Shaping a minibinder against uridine kinase

The surface this binder covers on an Actinomycetes uridine kinase runs from a largely nonpolar patch of strands and loops to a pocket lined with lysines and arginines. All structures and outcomes here are model predictions, so experiments might show different effects on binding.

Target sequence: MTVLLTLTGGSGAGKSTLAAAFDTAVVLHGDDYYFAVPGRGVWSPDRGGVPRLDVGDPRSMDLERLNADASAALARSPLVIVEGLFAVAVRPDGAYERFDVFVDLAADLRLARKIQRKCVEGDFPLHVLLDNYLGARRAAHERHVEPVRHRCDLVVDGAEPAARNVSRINESRAMRRSF

Starting binder, 68 residues: KKKYTEKEQKELDEEFKKDFNEYMRLLNLYKSSKSKKEKKYLKKKIDDFGKDFDKLADLFWEVFKDAD

Backbone model:
């Protein structure tokens, strides 16, 4: 039976790492599916007046393209994972079992992980990351991402090792089917 | 990994603002036009301009990406 697994949660919660811990899955990353033209998505100026796509708003995601790719992946793989801030929103065509997971992590830990990944291990400017977070991203998370936890079949702790969360997901899915 | 100097980044930001503003100007003209002939012409210009804008937007996205 073909399975669609969605991993929704805040930036830095561990969604990509968890997705990677599943064997033989096709993984689609929400980060690859944002609009890139001014007439599509939500755009607003930064402090320097430069227009920026509001990636914290689900209207900025090209959901039609993500759905199409998820549909194609489900036709060719027994397990497809969509991970991202808005992964729960995907509605691909075809026959599949669906399981929605919220990957939970406290805001301070998520922010610390994002800084480490983007600014310490990468080249993203820390002051830009903090300006974005304090100015818009925290509020957007609380508005658009955090409430999704109540719609999901399971909430997992992003602080736990990925292998343990894979086991929890597999066990929860098996329990649902058994009874 | 490509890095840009502060001067180079300012120049890219100004070019992006210019292109963004022109795209929005064309889109606003399209929305406000009452002429079918003018709307068809503007639609084509917007679509053509959008293709060039995608390349510039991708460049900025890679440098300042802060999605997930």
């Amino acid at each position: 039976m073909t399975v669609l697994l969605t991993l929704t949660g805040g930036s830095g919660a561990g969604k990509s790492t968890l997705a990677a811990a599943f064997d033989t899955a096709v993984v689609l990353h929400g980060d690859d599916y944002y609009f890139a033209v001014p007439g599509r998505g939500v755009w607003s100026p930064d402090r320097g007046g430069v227009p920026r796509l509001d990636v914290g708003d689900p209207r900025s995601m090209d959901l039609e393209r993500l759905n199409a790719d998820a549909s194609a992946a489900l036709a060719r793989s027994p397990l497809v994972i969509v991970e991202g801030l808005f992964a729960v929103a995907v509605r691909p065509d075809g026959a599949y079992e669906r399981f929605d997971v919220f990957v939970d992590l406290a805001a301070d830990l998520r922010l610390a992980r994002k800084i480490q990944r983007k600014c310490v291990e990468g080249d993203f400017p820390l002051h830009v990351l903090l300006d974005n977070y304090l100015g818009a991203r925290r509020a957007a998370h609380e508005r658009h991402v955090e409430p999704v936890r109540h719609r999901c079949d399971l909430v997992v702790d992003g602080a736990e090792p990925a292998a343990r969360n894979v086991s929890r997901i597999n066990e929860s899915r098996a329990m649902r089917r058994s009874f | 990994k490509k890095k840009y100097t502060e001067k180079e980044q300012k120049e890219l930001d100004e070019e992006f603002k210019k292109d963004f503003n022109e795209y929005m100007r064309l889109l606003n003209l399209y929305k406000s036009s009452k002429s079918k002939k003018e709307k068809k012409y503007l639609k084509k210009k917007i679509d053509d301009f959008g293709k060039d804008f995608d390349k510039l937007a991708d460049l900025f996205w890679e440098v300042f990406k802060d999605a997930d």

The binder's two helices lie against the patch around target P38, W43, V50 and P51, while its C-terminal tail reaches target K15, K114 and R137. Each round mutates the incumbent, the best binder so far.

Round 1. What do Y23M, A57K and K65L do together?

Prediction: The variant ranks worse than the starting design. Binder Y23, in the first helix, rests on target P38, whereas binder A57 and K65 only graze the target. The variant cannot be placed reliably, so losing an aromatic ring against proline is just one possible cause.

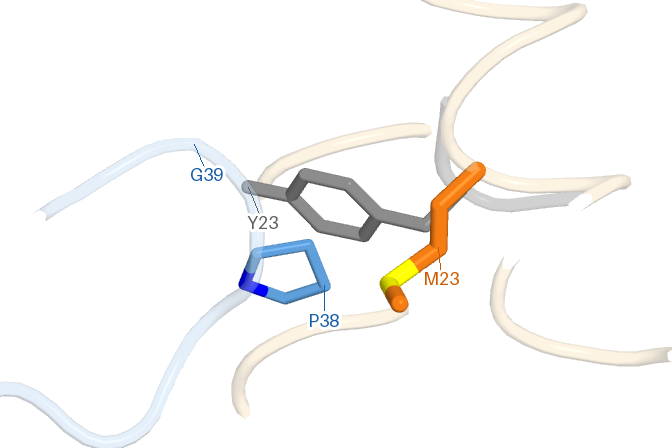
Y23M near target P38 and G39, overlaid on the earlier pose, with the old side chain gray, the new one orange and target residues blue. Each close-up shows one of several predicted models, with close polar atoms joined by dashes; the text goes by what most predictions agree on, which may be fewer bonds.

Round 2. How does the first helix take D13N and K17I?

Prediction: This is a far poorer predicted binder. Both original residues touch target V50, and binder K17 also hydrogen-bonds to the backbone of target G48. Isoleucine's side chain cannot make that bond, which may matter, although no dependable pose emerges to show it.

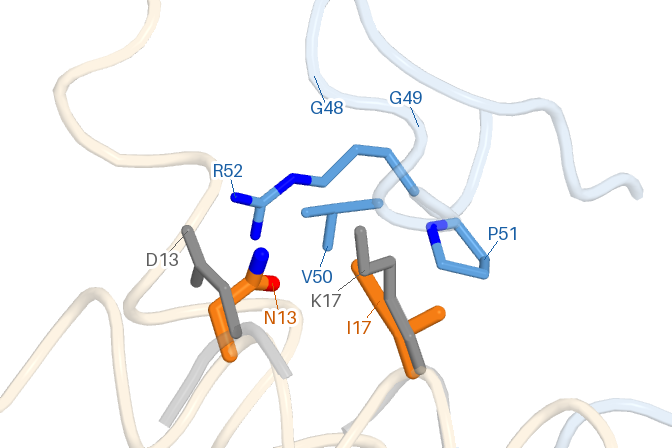
K17I and D13N overlaid on the earlier pose, beside target G48 to R52.

Round 3. What follows from D54T and D66R?

Prediction: The pair is predicted to impair binding. Binder D54 makes only glancing contact, but D66, in the tail, forms salt bridges with target K114 and R137 and a hydrogen bond with target N132. Arginine would plausibly be repelled there, though the variant's placement is uncertain.

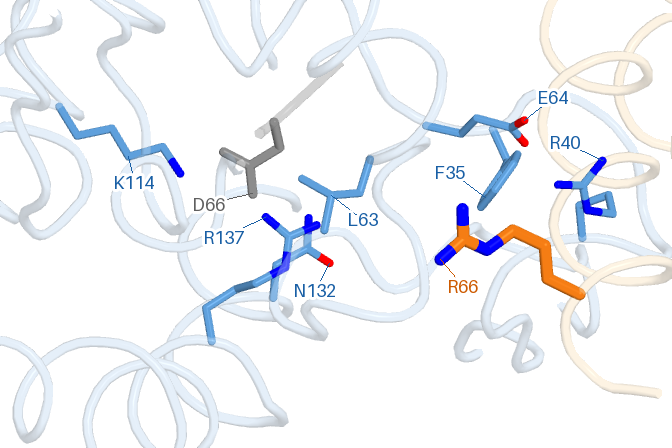
D66R overlaid on the earlier pose, with target residues including K114, N132 and R137.

Round 4. Where do D13L, A57M and D66Q leave the design?

Prediction: It ranks far lower. Glutamine can still hydrogen-bond, but lacks the charge that pairs binder D66 with target K114 and R137. With no trustworthy pose and a mutation in each helix as well, the loss cannot be assigned to the tail alone.

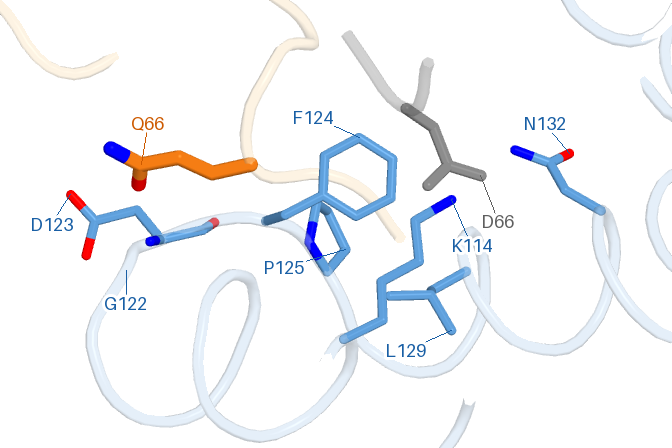
D66Q overlaid on the earlier pose, near target K114, F124 and N132.

Round 5. What happens when K17I accompanies A67V?

Prediction: The ranking is about level, and the starting design remains the incumbent. Binder I17 still touches target G49 and V50 but gives up target P51 and the bond to G48. In the tail, valine settles against target D31, which alanine only brushed. A loss and a gain may be cancelling.

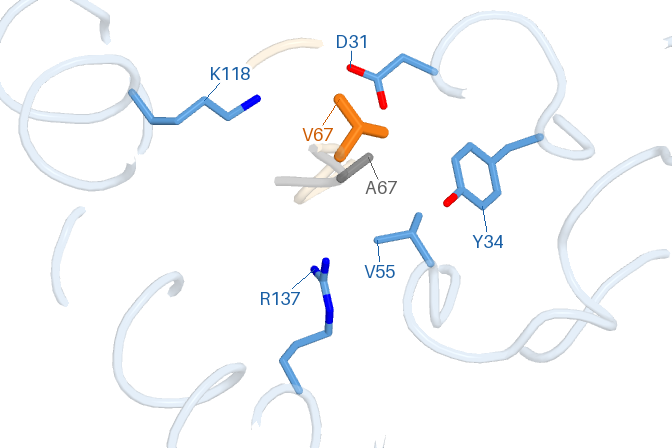
A67V among target D31, Y34, V55, K118 and R137.

Round 6. How do F60R and D68T compare with the incumbent?

Prediction: There is little change in rank, and neither is kept. Binder R60 puts a positive charge near target R52. Binder T68 touches target V55 in place of aspartate's contacts, including its salt bridge with target K15. These changes look unfavorable, so the contacts do not explain the tie.

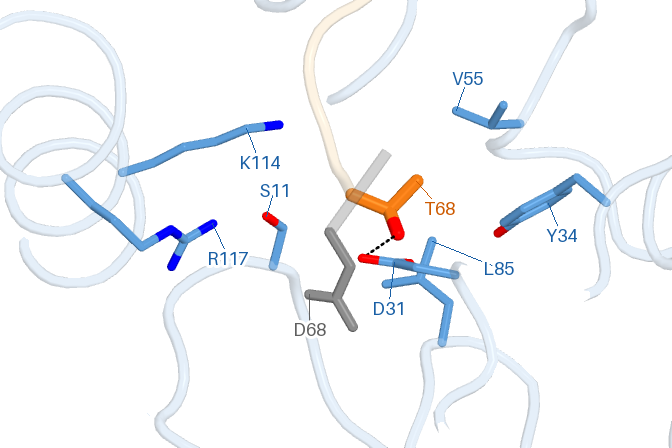
D68T with target residues including S11, D31, V55 and R117.

Round 7. What comes of combining D13N, D54L and A67V?

Prediction: The result is a predicted loss. Binder D13 lies against target V50, while binder D54 and A67 scarcely reach the target. The new contacts are unresolved. D13N also appeared in round 2, which casts suspicion on it without isolating it.

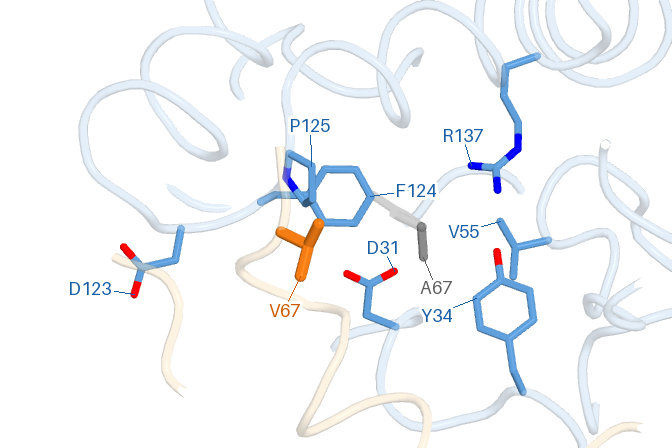
A67V overlaid on the earlier pose, near target D31, Y34 and V55.

Round 8. How does the tail respond to A67N and D68K?

Prediction: The variant ranks far worse. Binder D68 pairs with target K15 and lies near target R117, so lysine would bring positive charge into an already positive pocket. Since neutral threonine was tolerated in round 6, charge reversal is a reasonable suspect, but no pose is reliable and A67N may contribute.

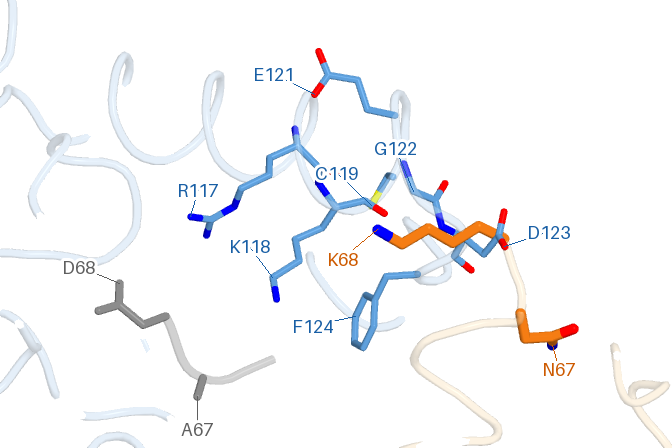
D68K and A67N overlaid on the earlier pose, near target R117, K118 and D123.

Round 9. What is the effect of K1Y with K17L?

Prediction: They make a poorer predicted binder. Binder K1 only skims target D123. Leucine, like isoleucine, lacks the amino group that binder K17 can offer the backbone of target G48. That may be the cost, though the new arrangement is too uncertain to tell.

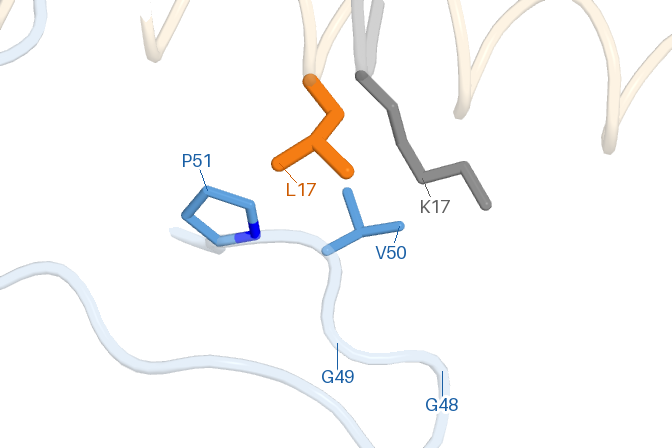
K17L beside target G48, G49, V50 and P51.

Round 10. How does the design fare with F16I and D66Q?

Prediction: A large predicted loss follows. Binder F16 lays its ring against target V50 and P51, which the smaller isoleucine may cover less well. The variant has no settled pose, but every replacement of binder D66 has accompanied a lower rank, suggesting that its charge matters.

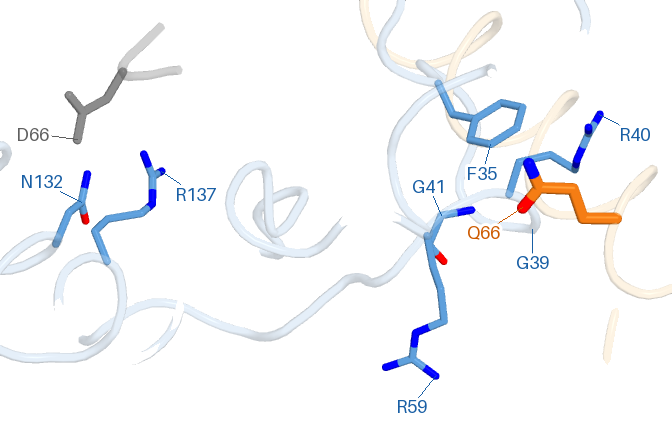
D66Q overlaid on the earlier pose, with target residues including N132 and R137.

Round 11. What happens when T5S accompanies A67V?

Prediction: The variant ranks far better and becomes the incumbent, carrying both mutations forward. Binder position 5 has no lasting target contact before or after. Binder V67 now nestles against target D31, Y34 and V55, and its backbone hydrogen-bonds to target K118. Binder D68 leaves target L85 but gains a salt bridge with target R117 and a bond to the G12 backbone. Binder W61 picks up target A36, while binder K17 slips off target V50.

Valine probably fills space that alanine left open and helps seat the tail. A67V is never tested alone, however, and brought no net gain with its partners in rounds 5 and 7.

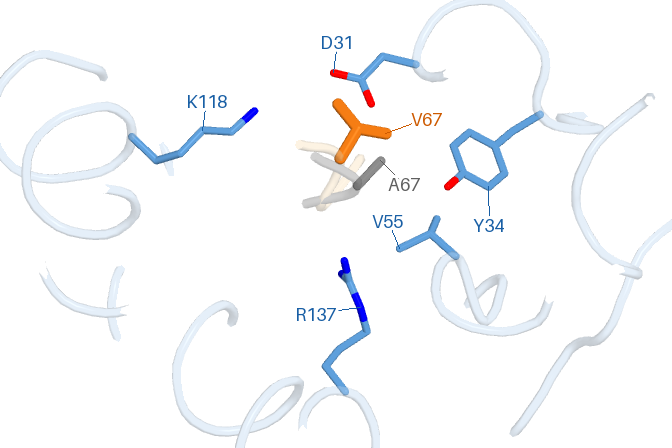
A67V with target D31, Y34, V55, K118 and R137.

Round 12. What do K17I and D58K do to this incumbent?

Prediction: They are predicted to impair binding greatly. Binder position 58 makes no steady contact as either residue. Binder I17 touches target V50 but loses target P51 and the G48 hydrogen bond. Despite some new packing elsewhere, binder D13, F16 and W61 lose their respective contacts with target R52, W43 and Y34, hinting that the helices shift.

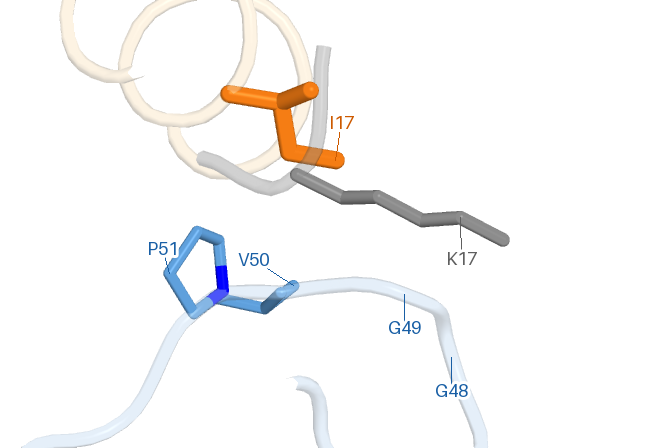
K17I beside target G48, G49, V50 and P51.

Round 13. And if K17I is paired with D54L?

Prediction: This variant also ranks far lower. Binder L54 gains a contact with target P38, yet the bond to target G48 disappears again, as do the same contacts with target R52, W43 and Y34. Similar damage with different partners points to K17I as the likely cause.

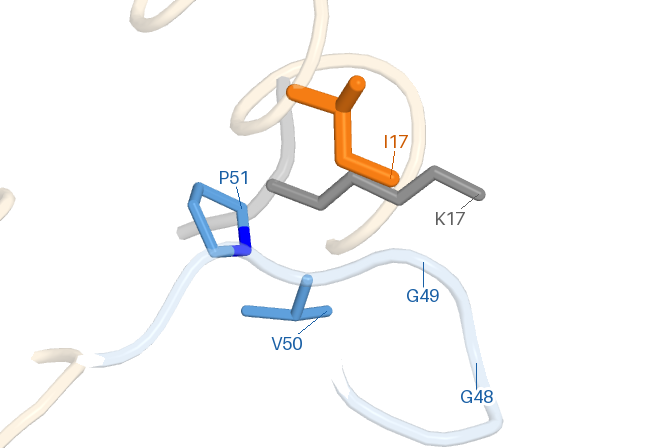
K17I next to target G48 through P51.

Round 14. Where do K2R, K18V and F60H place the design?

Prediction: It ranks higher, and all three pass into the new incumbent. Binder R2 reaches target D123, an acidic neighbor suited to arginine, where lysine had no stable contact. Binder position 18 stays off the interface, and H60 only brushes target V50, on which phenylalanine rested. Binder K17 regains target V50, and binder F64 meets target P125. The added contacts may outweigh the weakened one, but no single mutation can take the credit.

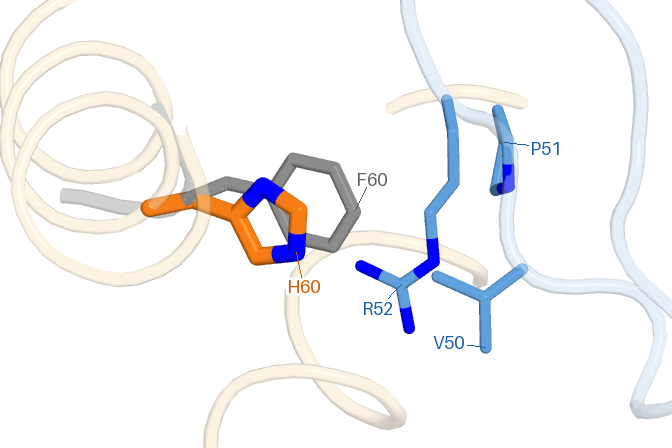
F60H near target V50, P51 and R52.

Round 15. What results from D13E and V67D?

Prediction: The predicted loss is large, and the incumbent stands. Binder E13 keeps the contact with target V50 and the salt bridge with R52, but approaches the acidic target D46. Binder D67 gains a salt bridge with target K118 yet abandons target Y34 and V55, and both it and binder D68 sit close to the negative target D31. Repulsion and lost nonpolar packing probably outweigh the new charge pair.

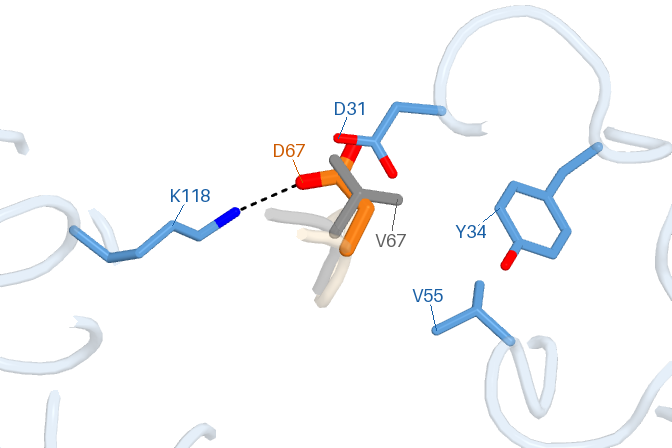
V67D among target D31, Y34, V55 and K118.

The best design overall comes from round 14. It carries K2R, T5S, K18V, F60H and A67V, ranks far better than the start, and has a confidently predicted interface.

Final binder: KRKYSEKEQKELDEEFKVDFNEYMRLLNLYKSSKSKKEKKYLKKKIDDFGKDFDKLADLHWEVFKDVD

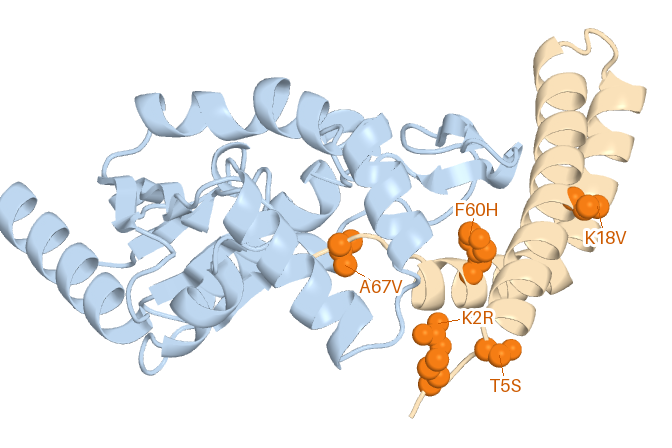
The whole final complex, with the target pale blue, the binder pale orange and side chains that differ from the start as orange spheres.

The predictions favor a tail with a small nonpolar residue between two acids. Binder D66 pairs with target K114 and R137, binder V67 fits against target Y34 and V55, and binder D68 pairs with target K15 and R117, although threonine appears tolerable at that last position.

Along the helices, they favor lysine at binder position 17 for the backbone of target G48, and aspartate at 13 for target R52. The binder's aromatic F16, F20, Y23 and F53 cover the patch formed by target P38, W43 and P51, while binder W61 lies on target Y34 and L53, and binder F64 on target P125. Most of these rings were never varied, so their value is inferred from contacts. Arginine at binder position 2 may add a hold on target D123.

Because mutations always came in groups, the cautions are inferences too: avoid aliphatic replacements at binder position 17, loss of the acid at 66, an acid at 67 and positive charge at 68.